The target was a Novosphingobium spike base protein of the RCAP_Rcc01079 family.

Target sequence (possibly a single domain): MSDPFETQSDAAFAPSRAPYAIVPNDTEQLALVPKGIYVGTGGDIVLRGIDGTTDVIYRNLPDASFVAVRALYVRATGTTAADLVGEA

Starting nanobody, numbered sequentially along the chain: QVQLQESGGGSVQAGGSLKLSCAASGRTDGIDIMGWFRQAPGQDREFVATISWSGRTAYADSVKGRFTISRDNAKNTGYLQMNSLKPEDTAVYYCAAFLLDSRTNELSDTYWGQGTQVTVSS

Co-folded model of the target and the binder:
């Protein structure tokens, strides 16, 4: 594998190395805490951040948008956005 | 404080339809998200459908195309129209509501109704 950046430290602001599909779920944590969430189909997202004690709602996200949040949960209830990708 | 009361459950044959209602009372001025959940015997409560105050909806894959969630904000009432019912839809159906603090965008803990039984015979 030829990666010219392989010695560079990973950080929350660095490009995603392991993007994955987010399936909203009310009870299960995300498999990985992403650096942010790509929103393919716009709508609302209910999520809890890694330091959050409560859920919050992001409303009216546009198609093909990005939310800079390190989320622990993305809930099925209240989330109407779709085609979500965790940028891990 | 919010109280939720479900109604409209009952027994139907497979292929039939039912419409559930969820009436909210008490301090309802902050209800932002309403939802329906169901629990069959021996299983965990599962998400069915959700609707925002503005009418945006989402559904569990198992009910898409068959169930329709709606709400009447003036009456503080949510609805679940269930068509093409199958025996596996048999469960107690719970209405849920979540209040939004518009200053913080934080959602409350869930308010639950008492549940209404839906039984679908093959």
């Amino acid at each position: 594998m030829s990666d010219p950046f392989e010695t560079q430290s990973d950080a929350a602001f660095a490009p995603s190395r392991a993007p994955y599909a987010i399936v909203p779920n009310d009870t299960e944590q995300l498999a990985l805490v992403p650096k942010g969430i790509y929103v393919g189909t716009g709508g609302d997202i209910v999520l809890r951040g890694i330091d959050g004690t409560t859920d919050v709602i992001y409303r009216n996200l546009p198609d093909a948008s990005f939310v800079a949040v390190r989320a622990l949960y993305v809930r099925a209830t209240g989330t109407t956005a779709a085609d979500l990708v965790g940028e891990a | 404080q919010v109280q939720l009361q479900e109604s409209g459950g009952g027994s139907v044959q497979a292929g039939g339809s039912l419409k559930l209602s969820c009436a909210a009372s008490g301090r309802t001025d902050g209800i932002d998200i309403m939802g329906w959940f169901r629990q069959a015997p021996g299983q965990d409560r599962e998400f069915v459908a959700t609707i925002s105050w503005s009418g945006r909806t989402a559904y569990a894959d198992s009910v898409k195309g068959r169930f329709t969630i709606s709400r009447d904000n003036a009456k503080n009432t949510g609805y679940l129209q269930m068509n093409s019912l199958k025996p596996e839809d048999t469960a107690v159906y719970y209405c849920a509501a979540f209040l939004l603090d518009s200053r913080t965008n934080e959602l409350s803990d869930t308010y639950w109704g008492q549940g209404t039984q839906v039984t679908v015979s093959s």

All structures and binding outcomes here came from computational predictions, not measurements.

## Trial 1: W53E and F98Y

With W53E in CDR2 and F98Y in CDR3, predicted binding was essentially unchanged, and the starting design remained the running best. W53 had rested against target R59, whereas E53 found no stable partner despite its complementary charge. Y98 covered target T77 as F98 had, suggesting room for a hydroxyl there.

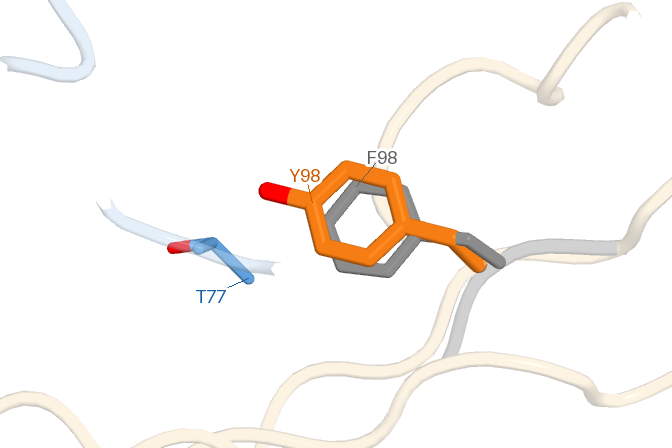
F98Y beside target T77, with the old side chain in gray, the new one in orange and target residues in blue. Each close-up shows one of several predicted models, with close polar atoms joined by dashes; the text follows the consensus of the predictions, so the two can differ.

## Trial 2: S52N and L100F

S52N in CDR2 and L100F in CDR3 made predicted binding much stronger, and this became the running best. S52 had only grazed target D44, but the longer N52 hydrogen-bonded to it. L100 had brushed target I57 and R59, while the F100 ring settled against the hydrophobic V46 and I57.

Binder I33 and N105 also gained packing against target I57, although R56 and N105 each lost a hydrogen bond and A58 eased off target T80. Either mutation, or both, could have driven the gain.

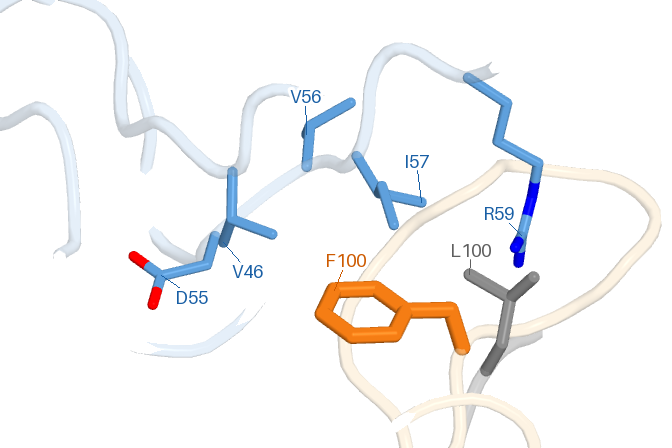
L100F with target V46, D55, V56, I57 and R59.

## Trial 3: I33D and L107D

Predicted binding became much weaker with I33D in CDR1 and L107D in CDR3, and no reliable complex emerged. In the running best, I33 lay against target I57 and G78, while L107 touched target D55 and hydrogen-bonded with its backbone. The mutations probably put one negative charge on a nonpolar surface and another beside a like charge.

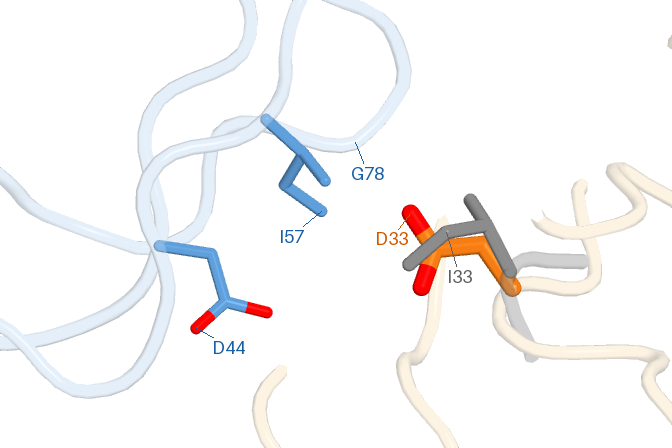
I33D overlaid on the earlier design's pose, with target D44, I57 and G78.

## Trial 4: D32N and T57S

Combining D32N in CDR1 with T57S in CDR2 weakened predicted binding, so neither was kept. Binder D32 had formed a salt bridge with target R59, and the neutral N32 held no lasting contact. Binder position 57 only skimmed target T80 before and after, making the lost charge pair the likelier cause.

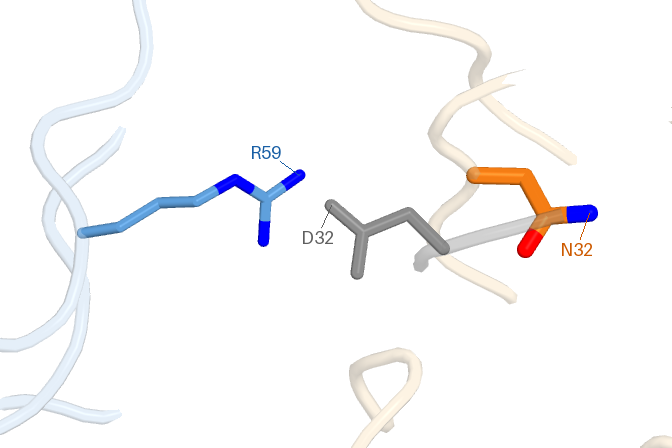
D32N near target R59.

## Trial 5: D32G and R56K

D32G with R56K in CDR2 gave much weaker predicted binding than the running best. Glycine removed the salt bridge to target R59. R56 had hydrogen-bonded to the backbone of target G42 and lain along G43 and T80, but K56 kept only the T80 contact. New packing of binder A58 on target T80 evidently did not make up for the two lost polar links.

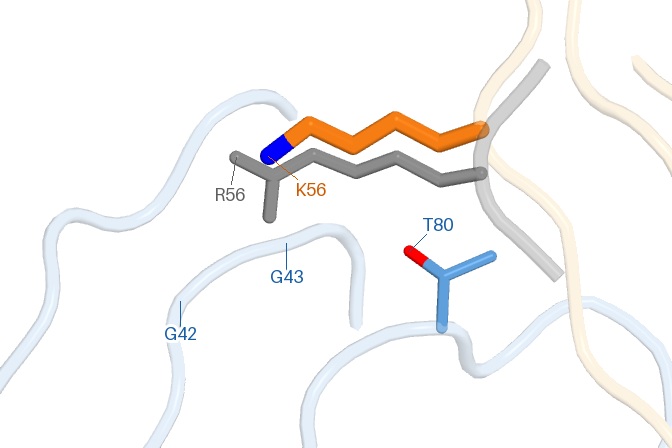
R56K with target G42, G43 and T80.

## Trial 6: T57Q and L107K

The pair T57Q and L107K left predicted binding weaker and was dropped. Binder Q57 stayed at the fringe of target T80. K107 kept leucine's contacts with target D55 and added a salt bridge to it, plus a backbone hydrogen bond to target T54. However, binder I33 came away from target I57 and G78, a loss that may have outweighed the new polar contacts.

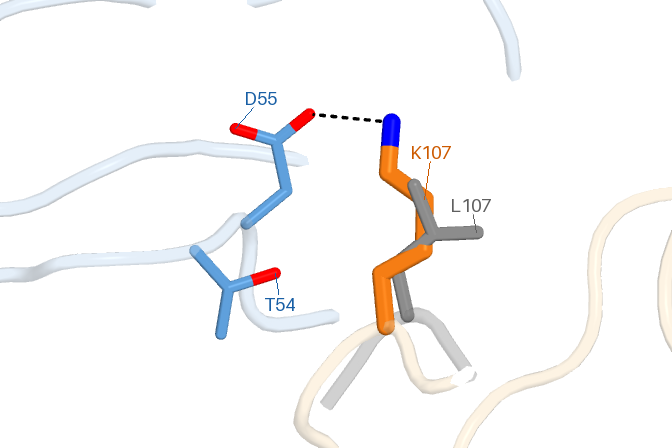
L107K beside target T54 and D55.

## Trial 7: R56K and L107G

When R56K was paired with L107G, predicted binding was much weaker than for the running best, with no dependable placement of the nanobody. Lysine had already failed to reproduce arginine's hydrogen bond to target G42. Glycine removed the side chain lying on target D55 and may have loosened the backbone pairing there.

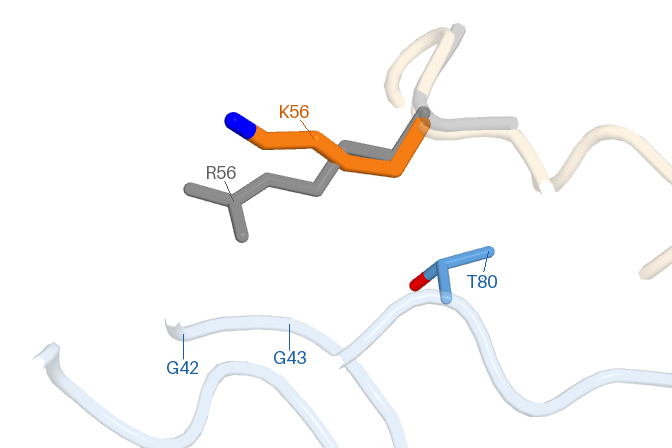
R56K overlaid on the earlier design's pose, with target G42, G43 and T80.

## Trial 8: F100Y and L107V

F100Y and L107V also produced much weaker predicted binding and no trustworthy complex, so both were discarded. Tyrosine's hydroxyl may have suited the nonpolar patch at target V46 and I57 poorly. Valine, which branches next to the backbone, may have disturbed the pairing with target D55. The trial did not separate these possibilities.

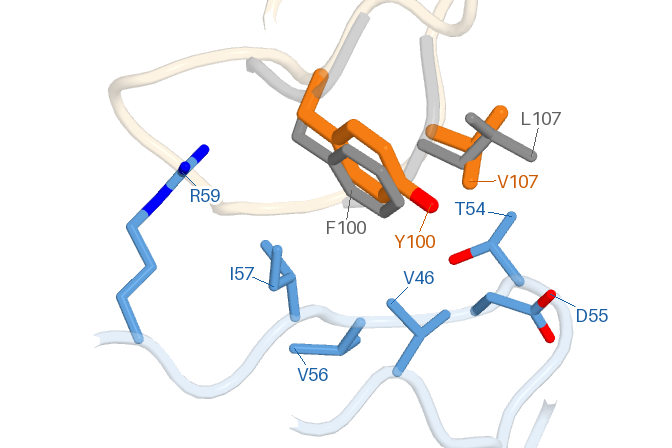
F100Y and L107V with target V46, T54, D55, V56, I57 and R59.

## Trial 9: I33V and L107F

After I33V and L107F, predicted binding was about level with the running best, which stayed in place. The shorter V33 still touched target G78 but no longer reached I57. F107 preserved both the packing and the backbone hydrogen bond with target D55. Both positions apparently tolerated these hydrophobic replacements.

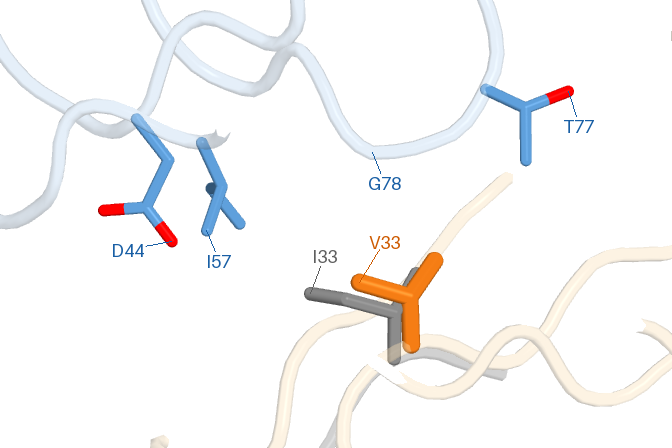
I33V with target D44, I57, T77 and G78.

## Trial 10: R56Y and T57S

R56Y together with T57S made little difference to predicted binding and was not carried forward. Y56 leaned on target T80 but lost arginine's contacts with G42 and G43, while binder S57 remained peripheral. The G42 hydrogen bond therefore seemed dispensable. Lysine had kept the same T80 contact in a much poorer design, so contacts at position 56 alone did not explain the difference.

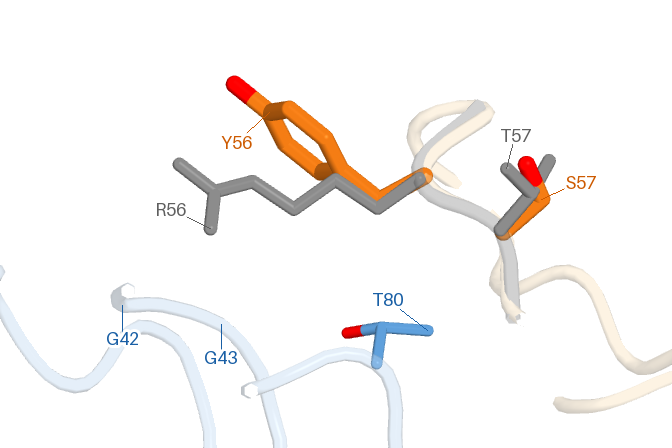
R56Y and T57S near target G42, G43 and T80.

## Trial 11: F98L and N105L

Two CDR3 mutations, F98L and N105L, made predicted binding much weaker and were set aside. L98 only grazed target T77. L105 lost asparagine's packing and backbone hydrogen bond with target I57, while binder I33 left target I57 and F100 left target V46. This broad loosening probably outweighed a new hydrogen bond from binder E106 to target T54 and packing of L107 on target V46.

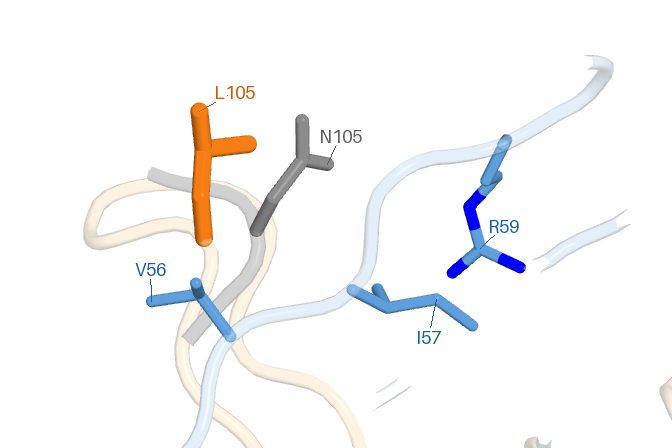
N105L with target V56, I57 and R59.

## Trial 12: F100E and N105T

With F100E and N105T, predicted binding fell far below the running best, and the binding mode could not be resolved. Glutamate replaced the ring covering target V46 and I57 with a charge that would be costly to bury. The branched threonine may also have strained the backbone pairing with target I57.

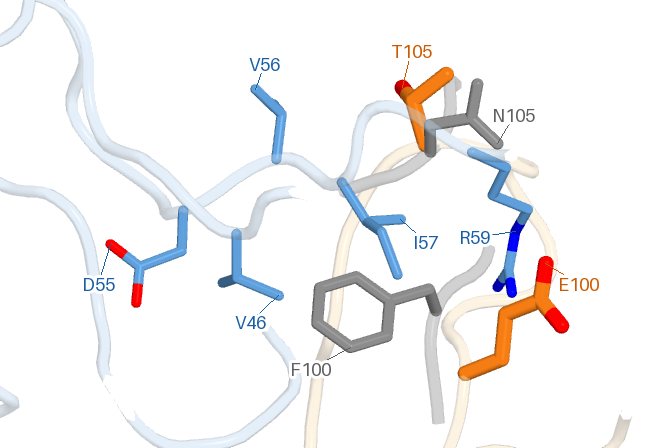
F100E and N105T with target V46, D55, V56, I57 and R59.

## Trial 13: N105G and E106V

N105G plus E106V in CDR3 resulted in much weaker predicted binding, and neither was retained. G105 kept the backbone hydrogen bond to target I57 but lost the packing against it. E106 had rested on target T54, whereas V106 only brushed target T54, D55 and V56. Backbone pairing appeared insufficient without side chains supporting it.

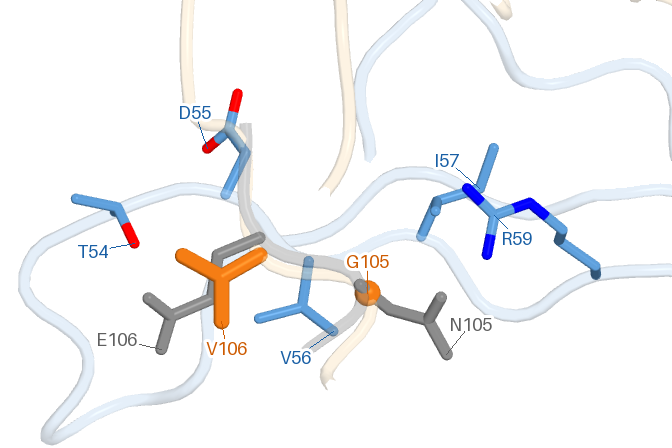
N105G and E106V along target T54, D55, V56, I57 and R59.

## Trial 14: D32Y and F98I

Predicted binding held roughly steady with D32Y and F98I, leaving the running best unchanged. Y32 traded the salt bridge for a hydrogen bond to target D44 and packing on target D44, I57 and R59. I98 largely withdrew from target T77.

Binder F100 shifted from target V46 toward R59, and L107 gained target V46 and I57. Meanwhile, binder I33 lost its packing on target I57 and N105 lost its backbone bond there. Tyrosine's wider footprint may have helped offset these losses.

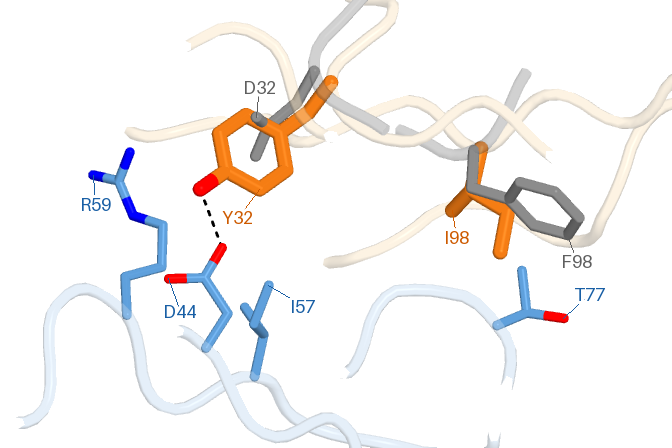
D32Y and F98I with target D44, I57, R59 and T77.

## Trial 15: T50D and L107I

T50D in CDR2 with L107I yielded much weaker predicted binding than the running best and no credible docked arrangement. T50 had fitted against target T77 and G78 and hydrogen-bonded to the G78 backbone, a close contact probably ill suited to a charge. Isoleucine, branched like valine, may also have upset the pairing with target D55.

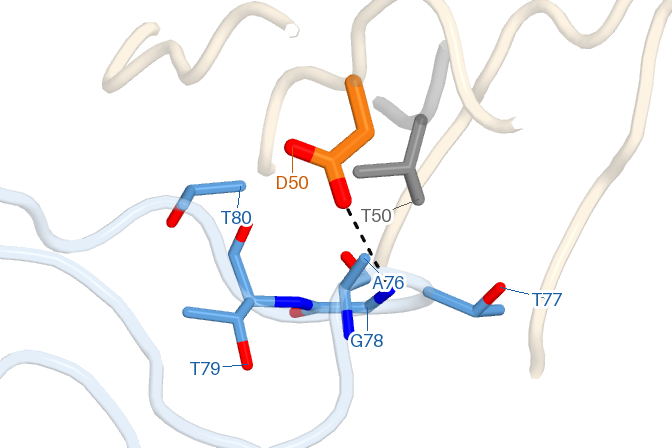
T50D beside target A76, T77, G78, T79 and T80.

## Trial 16: D32T and A58V

D32T alongside A58V in CDR2 made predicted binding much weaker, so the pair was dropped. V58 packed against target T79 and T80, which alanine had only skimmed. But T32 gave up the salt bridge for faint contact with target I57 and R59, and binder I33 lost target I57. Unlike tyrosine, threonine seemed too small to replace the charge pair with packing.

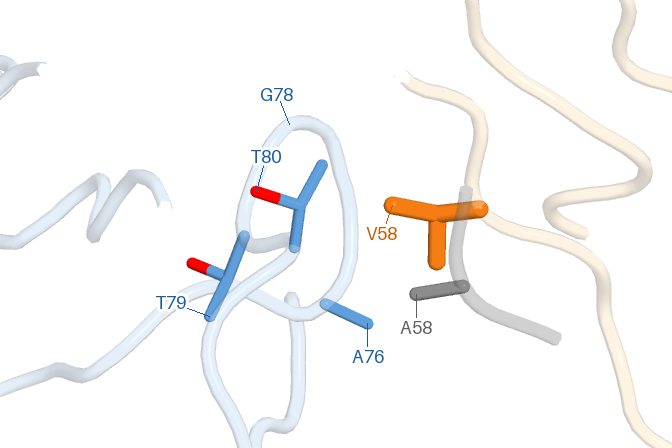
A58V with target A76, G78, T79 and T80.

## Trial 17: R56Q and T57A

R56Q and T57A strengthened predicted binding, giving a new running best. Q56 lost arginine's packing on target G43 but kept the hydrogen bond to the G42 backbone and the packing on T80, and added a hydrogen bond to T80. Binder A57 stayed marginal, like threonine. The amide bridging two target loops was the plausible source of the gain, though it was not tested alone.

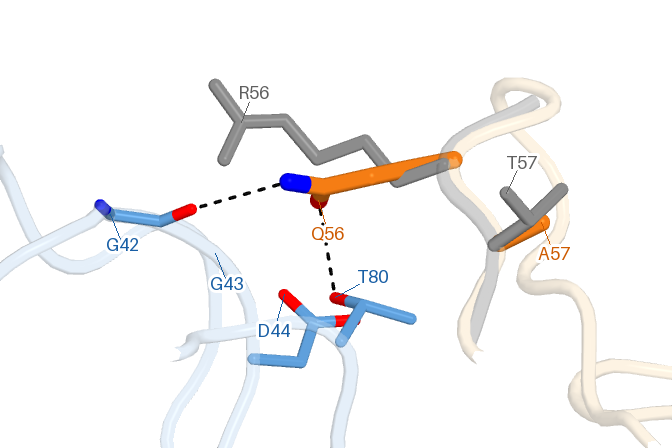
R56Q and T57A with target G42, G43, D44 and T80.

## What the predictions favored

The best design overall carried S52N, L100F, R56Q and T57A. Its interface was modelled with confidence, and its predicted binding was much stronger than the starting design's.

Final sequence: QVQLQESGGGSVQAGGSLKLSCAASGRTDGIDIMGWFRQAPGQDREFVATINWSGQAAYADSVKGRFTISRDNAKNTGYLQMNSLKPEDTAVYYCAAFLFDSRTNELSDTYWGQGTQVTVSS

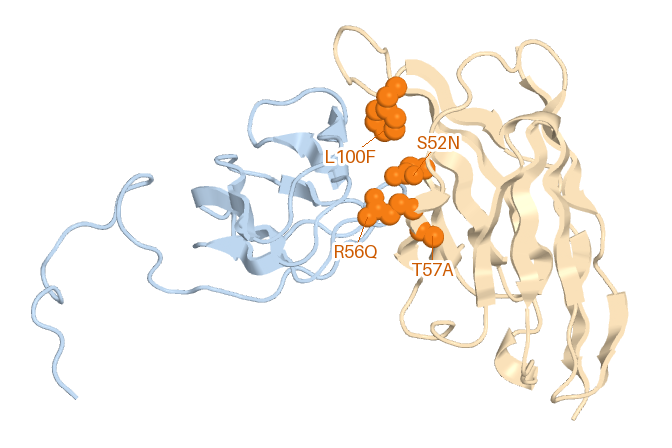
The final complex, with the target in pale blue, the binder in pale orange and the mutated side chains as orange spheres.

The predictions favored hydrophobic cover of target V46 and I57 by binder F100 and I33. The target's A76 to G78 loop was held by framework F37 and F47 together with I33, T50 and F98. Binder N105 and L107 paired with the backbone of target I57 and D55, with E106 resting on target T54. Leucine or phenylalanine suited position 107.

Around this core, the favored polar partners were binder D32 for target R59, N52 for target D44, and Q56 for target G42 and T80. Tyrosine was tolerated at 32, 56 and 98, and binder positions 53 and 57 appeared to contribute little.

Because mutations came in pairs, the warnings were inferences. The predictions argued against acidic residues at binder 33, 50, 100 or 107, tyrosine at 100, lysine at 56, small neutral residues at 32, and replacing N105. At 107, glycine, valine, isoleucine and lysine all appeared only in designs with weaker predicted binding.